Minibinder variants against a Campylobacter PemK-family toxin

Target, the PemK-family toxin component of a toxin-antitoxin system from an unclassified Campylobacter: MGLVLYGKWNRIKKEINNKENKRIKVGKIYWVHVGYNIGSEVYGKGNKFVRPVLVVKQINNIGLFLGIPLSSRNNKLYYEFIDSKNKVQYAMMFQIRTFSSKRVINLYGAIDDKSLLDIKNKIKDLYNL

Starting minibinder: QNLSLQQKSNLLLAMAMLLVQEGKPKQARKLLRMARKARSIEDMEQVMLFAREAYGAEYHEAMDILKAGEDDPYYDGDDPNDPEYQRRKRQQ

Modelled complex:
């Protein structure tokens, strides 16, 4: 099973790498190929090839951004908010990472400004300390 | 430990968040500062050893949380923009 998932993700990565950088905006949520990353050292490999990702910051003008993957299930460390579609979302705060905009599929929705500011402040407090 | 560098970073961040929730923000800051100062694989292993020895309960809880997130295939049911929408529809 893991070998099949690894091979499937590798093909998707090759396709993604050939795509152009997408235009993305801070505070928007996009469907993203999060992929089956190089967590080959992690037991229990998941099948998380796609997931909504909240854009927190653009890193540069050529498609690199800081994103937080979303979960549909709550956890004590996730940030709960209501998205622009009136659905409850849970931001997986500790899985914040950089993504290439080539991974972006399409727009899912948006977060409200108050929640986005709160998330940014929480991240700032953790990283600036 | 069979964690990638990214997963070690995620684990330490999750531990820091747990420590803040417990009213231990100084301990959280120290842990993250140690991780930021690591310059080698060996340095990071010492950070992970410290984290596990000093905050074992938080280490194990953070590990459980990290693993649960990896097994969470996100779905938004009836969203026609969900890349899995047509695939799930055909499987029904």
């Amino acid at each position: 099973m893991g070998l099949v998932l690894y091979g499937k993700w590798n093909r998707i990565k090759k396709e993604i790498n050939n795509k152009e950088n997408k235009r993305i905006k801070v505070g928007k949520i996009y469907w993203v190929h999060v992929g089956y990353n190089i967590g080959s050292e992690v037991y229990g490999k998941g099948n998380k090839f796609v997931r909504p990702v909240l854009v927190v910051k653009q890193i540069n003008n050529i498609g690199l951004f800081l994103g937080i993957p979303l979960s549909s299930r709550n956890n004590k460390l996730y940030y709960e908010f209501i998205d622009s579609k009136n659905k409850v979302q849970y931001a997986m705060m500790f899985q914040i990472r950089t993504f290439s905009s080539k991974r972006v599929i399409n727009l899912y929705g948006a977060i409200d400004d108050k929640s986005l500011l709160d998330i940014k402040n929480k991240i700032k407090d953790l990283y600036n300390l | 430990q069979n964690l990638s560098l990214q997963q070690k970073s995620n684990l330490l961040l999750a531990m820091a968040m747990l420590l803040v929730q417990e009213g231990k923000p100084k301990q959280a800051r120290k842990l993250l500062r140690m991780a930021r100062k690591a310059r080698s694989i060996e340095d990071m292993e010492q950070v992970m050893l410290f984290a596990r020895e000093a905050y074992g309960a938080e280490y194990h809880e953070a590990m459980d949380i990290l693993k649960a997130g990896e097994d969470d295939p996100y779905y938004d049911g009836d969203d026609p923009n969900d890349p899995e929408y047509q695939r799930r529809k055909r499987q029904q």

All structures and effects on binding here were computed from predicted models of the interface, and none was measured.

Mutant 1. Q6N/M17N/E70Y altered binder Met17, which lay against target Leu77, Met93, Phe94 and Leu126, along with Gln6, which grazed target Ile96 and Arg97, and Glu70, which had no steady partner. The swaps were predicted to weaken binding sharply, and the starting design remained the template. No reliable complex emerged. A short, polar asparagine probably suited that hydrophobic patch poorly, though its effect was not isolated.

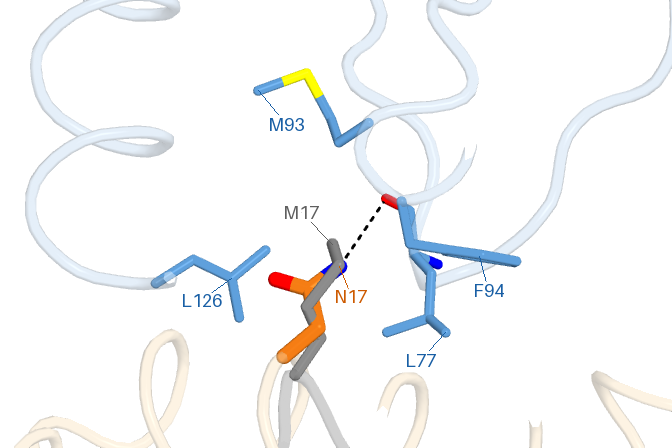
M17N near target Leu77, Met93, Phe94 and Leu126, with the old side chain gray, the new one orange and target residues blue. Throughout, dashed lines are the polar contacts of just the one model drawn; the text follows the consensus of the predictions, so the two can differ.

Mutant 2. I65L/L66F changed two residues in the binder's fourth helix. Both touched target Phe94, and Ile65 also met target Asn75 and Leu77. Predicted binding was essentially unchanged, so the template stayed. Leu65 traded target Phe94 for Lys76, while Phe66 kept Phe94 and added Gln95. These hydrophobic replacements seemed to rearrange the packing without improving it.

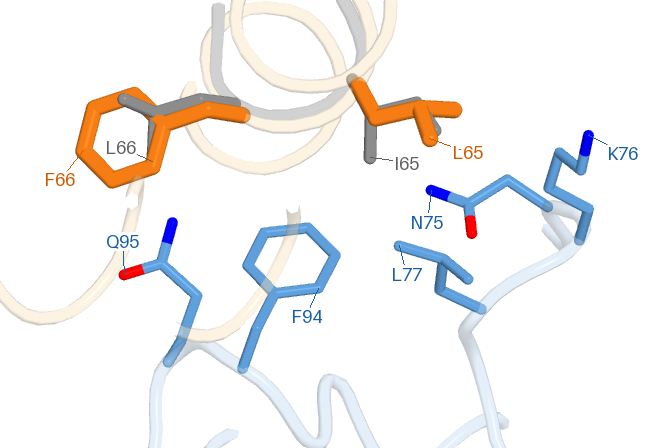
I65L/L66F with target Asn75, Lys76, Leu77, Phe94 and Gln95.

Mutant 3. A14I/E84D replaced binder Ala14, which sat against target Phe94, and loop residue Glu84, which had no lasting contact. The pair was predicted to weaken binding greatly and was dropped. The binder could not be placed with confidence. A branched isoleucine may have been too large for the space beside the aromatic ring.

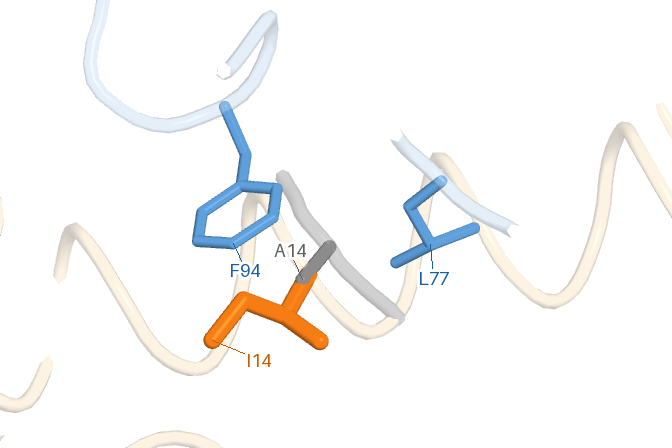
A14I overlaid on the template's pose, near target Leu77 and Phe94.

Mutant 4. In S4T/N10D/P73E, the best-connected binder residue was Asn10, which rested on target Phe94 and Gln95. Ser4 and Pro73 only brushed target Ile38 and Arg73, respectively. Binding was predicted to weaken severely, and the template was retained. There was no dependable pose to inspect. Partly burying a negative charge beside target Phe94 was one plausible cost, and losing the proline's stiffness was another.

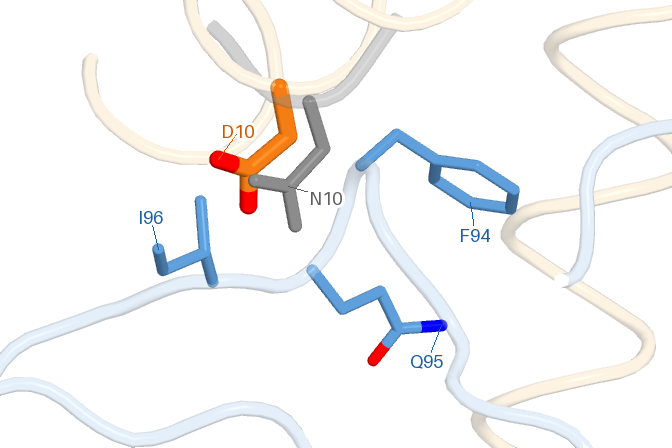
N10D overlaid on the template's pose, near target Phe94, Gln95 and Ile96.

Mutant 5. A14Q/D79S again changed the binder alanine facing target Phe94, this time with Asp79, which had no steady contact in the starting design. Much weaker binding was predicted, and neither swap was kept. The model found no convincing arrangement. Like isoleucine, glutamine may have crowded position 14, although removing the aspartate could also have mattered.

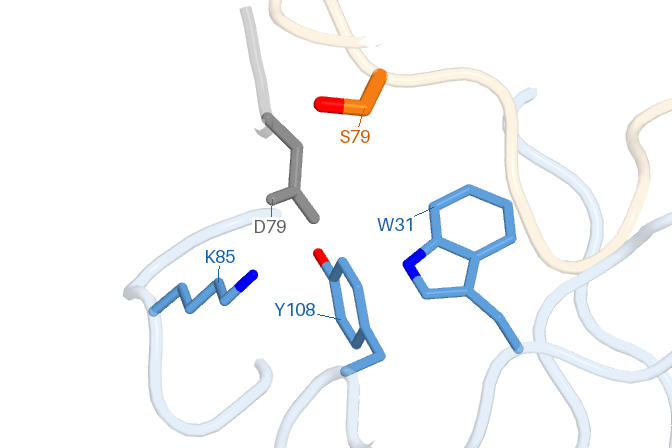
D79S overlaid on the template's pose, near target Trp31, Lys85 and Tyr108.

Mutant 6. Y75F removed the hydroxyl from a binder loop tyrosine that had no consistent target partner. This swap was predicted to strengthen binding, and the mutant became the template. Phe75 made no steady contact either, so its contacts did not explain the gain.

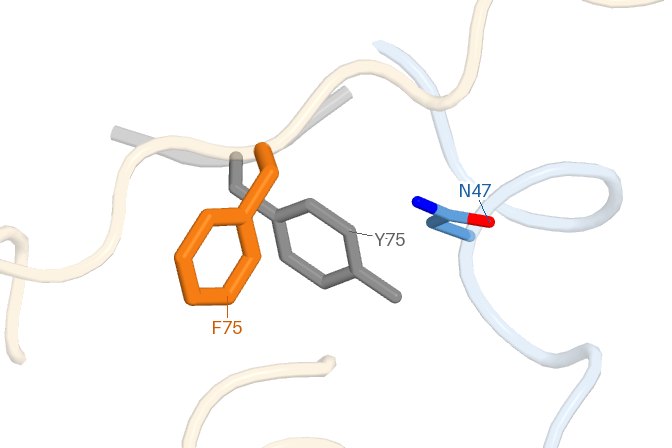
Y75F near target Asn47.

Mutant 7. D76F/D82L made two binder loop aspartates hydrophobic. Both lay against target Trp31, and Asp76 also formed a salt bridge with target Lys87. The combination was predicted to weaken binding and was set aside. Both new side chains still met Trp31, but the bridge was gone, as was a hydrogen bond from binder Arg36 to the backbone of target Leu129. Losing the charge pair was a likely contributor.

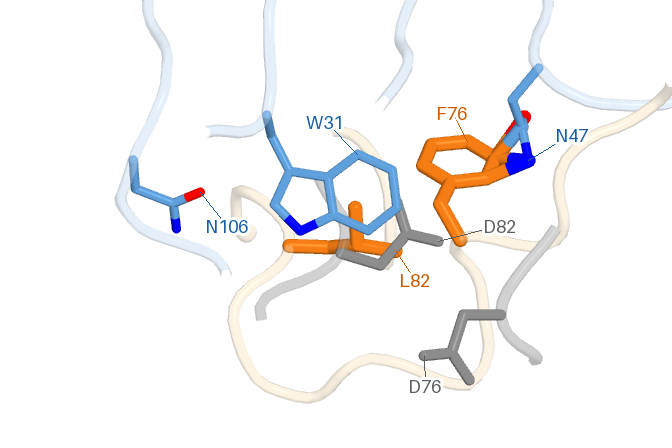
D76F/D82L near target Trp31, Asn47 and Asn106, with the template overlaid on the new pose.

Mutant 8. L13A/N81H/Q91M changed binder Leu13, which contacted target Phe94, and Asn81, whose backbone hydrogen-bonded to target Asn106. Gln91 had no regular partner. The prediction was a steep weakening of binding, leaving the template as it was. No trustworthy complex was obtained. Alanine may have left a gap beside Phe94, or histidine may have disturbed the binder's loop.

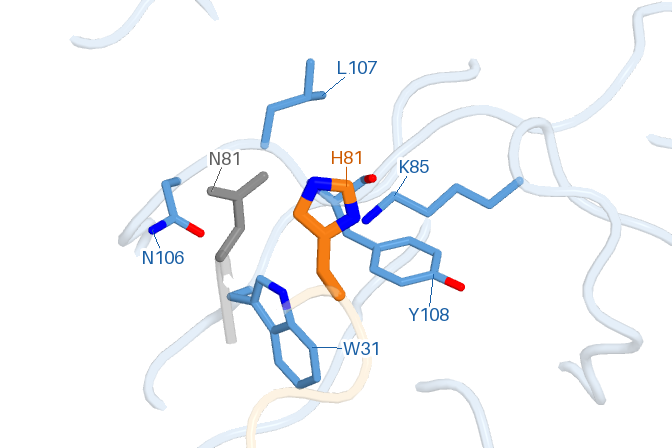
N81H overlaid on the template's pose, near target Trp31, Lys85, Asn106, Leu107 and Tyr108.

Mutant 9. L66N/E84L replaced binder Leu66, in slight contact with target Phe94, and Glu84, which in this template lay along target Gly46 and Asn47. Together they were predicted to weaken binding heavily, and both were discarded. The binder's placement was uncertain. Since phenylalanine had been tolerated at 66, that position may need a hydrophobic side chain, but E84L could not be ruled out.

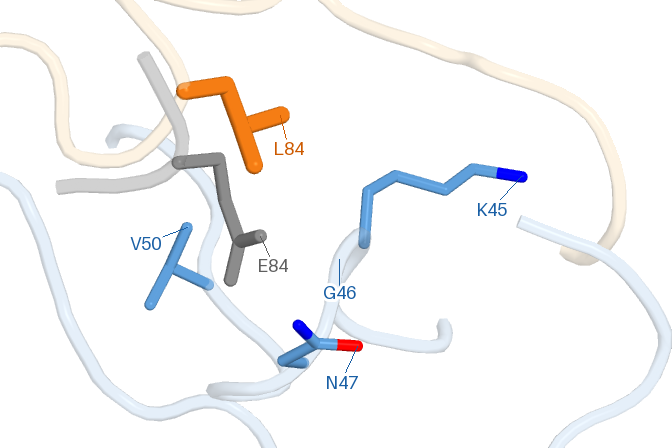
E84L with target Lys45, Gly46, Asn47 and Val50.

Mutant 10. M17Y/V20L/D79W enlarged three binder residues. Met17 lay among target Leu77, Met93, Phe94 and Leu126, Val20 skimmed target Leu129, and Asp79 now had a salt bridge with target Lys85. Predicted binding weakened drastically, so the template stood. No credible pose was found. A rigid tyrosine may have fitted the patch less well than a flexible methionine, and tryptophan could not have kept the salt bridge.

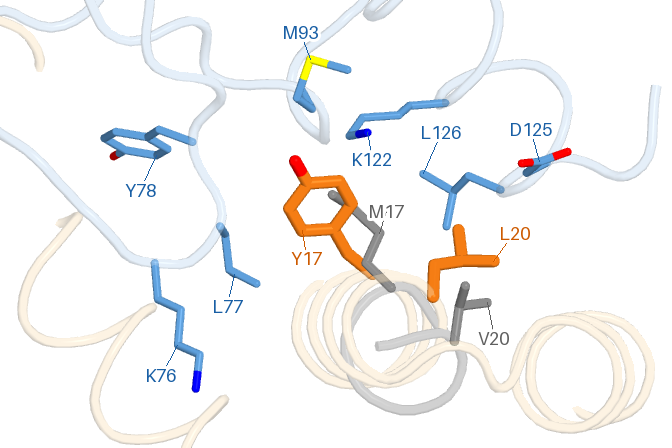
M17Y/V20L with target Lys76, Leu77, Tyr78, Met93, Lys122, Asp125 and Leu126.

Mutant 11. E61R/F75W/N81H changed binder Glu61, salt-bridged to target Lys76, along with Phe75, which lacked a steady contact, and Asn81, backbone-bonded to target Asn106. This mutant was predicted to weaken binding by a wide margin and was not adopted. Its pose was unresolved. Arginine would have put a positive charge opposite the lysine, though N81H, shared with mutant 8, was also a suspect.

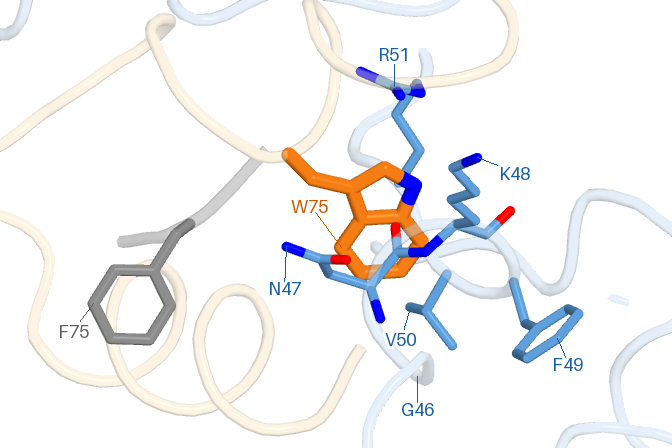
F75W overlaid on the template's pose, near target residues Gly46 to Arg51.

Mutant 12. N10Y/L13M changed two residues on one face of the binder's first helix. Both touched target Phe94, and Asn10 also touched target Gln95. The swaps were predicted to strengthen binding and were carried forward in a new template. Tyr10 kept both partners, while Met13 held Phe94 and reached target Leu126 and Tyr127, although binder Met17 lost target Met93. An aromatic ring and a longer, flexible side chain probably covered the hydrophobic surface better, but neither was tested alone.

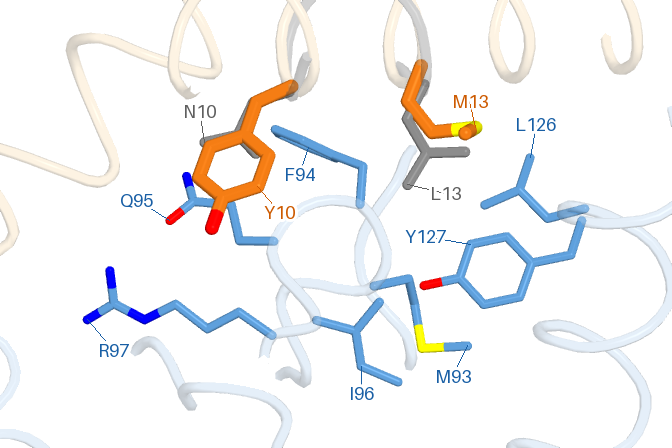
N10Y/L13M with target Met93, Phe94, Gln95, Ile96, Arg97, Leu126 and Tyr127.

Mutant 13. F75Y/D82M/E84D restored the binder's original Tyr75 and changed two nearby acidic residues. Phe75 had grazed target Asn47 and Val50, while Asp82 and Glu84 had no stable contacts in this template. Binding was predicted to strengthen, and this mutant took over as the template. The pose shifted, with Met82 settling against target Trp31 and neither Tyr75 nor Asp84 finding a steady partner. Binder Tyr74 gained a hydrogen bond to target Tyr108, and binder Asp76 gained a salt bridge to target Lys85. The loop may have seated better as a whole, and no single swap could be credited.

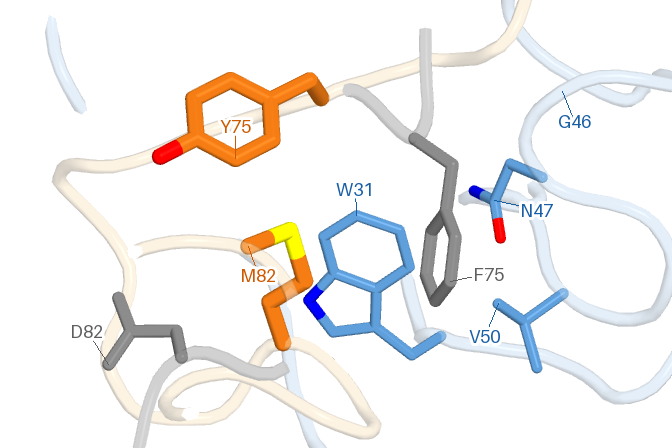
F75Y/D82M with target Trp31, Gly46, Asn47 and Val50.

Mutant 14. E70S/D72E changed binder Glu70, which lightly touched target Glu41 and Val42, and binder Asp72. That aspartate made a salt bridge and a backbone hydrogen bond with target Arg51, hydrogen-bonded to target Ser71 and Ser72, and lay against target Arg73. The pair was predicted to weaken binding markedly, and the template was kept. No reliable pose resulted. Glutamate preserved the charge, but its extra carbon may have pushed the carboxylate out of this network.

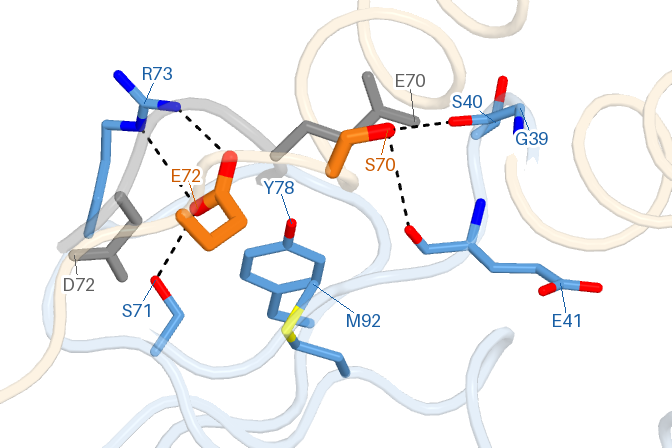
E70S/D72E with target Gly39, Ser40, Glu41, Ser71, Arg73, Tyr78 and Met92.

Mutant 15. Q7W/D76Q replaced binder Gln7, which had no steady contact, and Asp76, which bridged to target Lys85 and Lys87 and hydrogen-bonded to target Tyr108. These swaps were predicted to weaken binding and went no further. Neither new residue engaged the target consistently, and binder Tyr74 lost its own bond to Tyr108. As in mutant 7, the lysines seemed to favor a negative charge at 76.

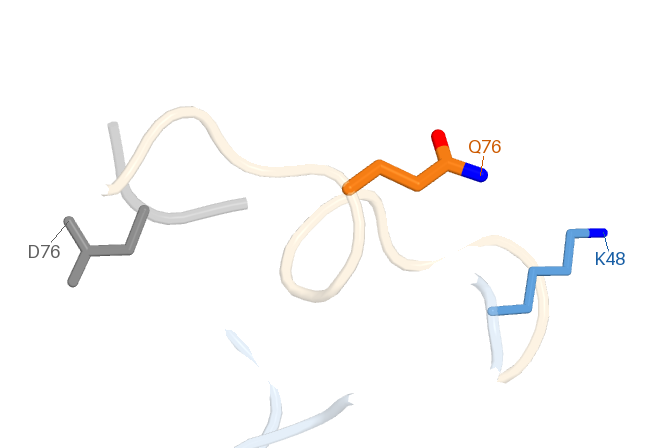
D76Q near target Lys48, with the template overlaid on the new pose.

Mutant 16. L32Q/E70Q/D72Y altered binder Leu32, which leaned on target Leu129, Glu70, at the edge of target Glu41 and Val42, and Asp72, in its network with target Arg51, Ser71 and Ser72. A large weakening of binding was predicted, and the template did not change. The complex could not be modelled with confidence. Tyrosine offered neither aspartate's charge nor its short reach, and a polar residue at 32 may have added to the cost.

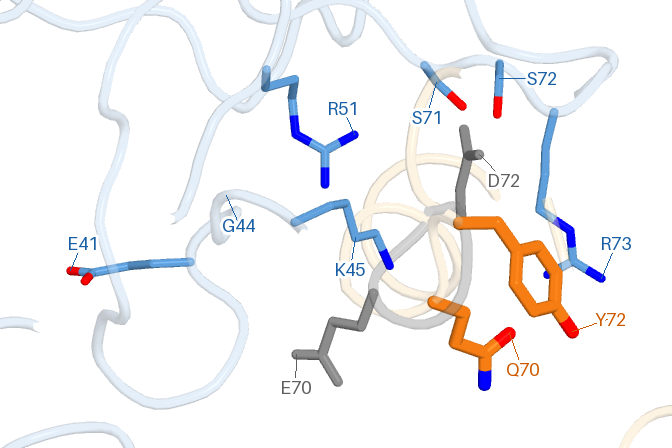
E70Q/D72Y with target Glu41, Gly44, Lys45, Arg51, Ser71, Ser72 and Arg73.

Mutant 17. D79Y replaced only binder Asp79, which hydrogen-bonded to target Trp31 and formed a salt bridge with target Lys85. It was predicted to weaken binding greatly and was not kept. The pose moved, and Tyr79 bonded instead to the backbone of target Lys45. Binder Asp72 lost its backbone bond to target Arg51, binder Tyr74 its bond to target Tyr108, and binder Asp76 its bridge to target Lys85. Asp79 thus appeared to hold much of the loop in place.

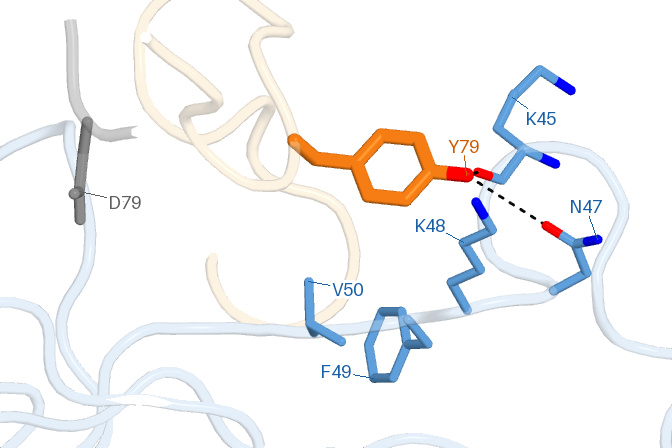
D79Y near target Lys45, Asn47, Lys48, Phe49 and Val50, with the template overlaid on the new pose.

The best design was mutant 13, which differed from the start by N10Y/L13M/D82M/E84D, position 75 having returned to tyrosine. It was predicted to bind far more strongly than the starting design, with a confidently modelled interface.

Final minibinder: QNLSLQQKSYLLMAMAMLLVQEGKPKQARKLLRMARKARSIEDMEQVMLFAREAYGAEYHEAMDILKAGEDDPYYDGDDPNMPDYQRRKRQQ

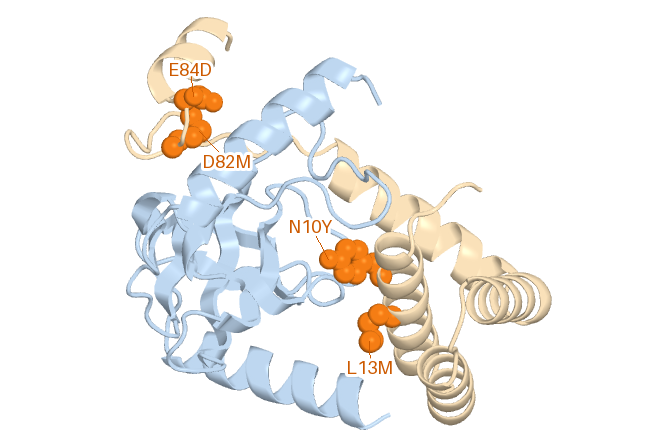
The final complex, with the target pale blue, the binder pale orange and side chains that differ from the start as orange spheres.

The predictions favored a binder that covered two regions of the target. At the hydrophobic patch of target Leu77, Phe94, Leu126, Tyr127 and Leu129, they favored binder Tyr10, Met13 and Met17, a small Ala14, and hydrophobic residues at 32, 65 and 66, with Glu61 pairing with target Lys76 at the rim. In the second region, they favored short acidic side chains on the binder's loop: Asp72 at target Arg51, Ser71 and Ser72, Asp76 at target Lys85 and Lys87, and Asp79 at target Lys85 and Trp31. Binder Tyr74 and Met82 supplied packing against target Trp31.

The predictions argued against extra bulk at 14, asparagine or tyrosine at 17, a negative charge at 10, a positive charge at 61, and lengthening Asp72 or neutralizing any of those three aspartates. Among these, only the loss at 79 was seen with a lone swap, so the rest remained inferences from combined swaps.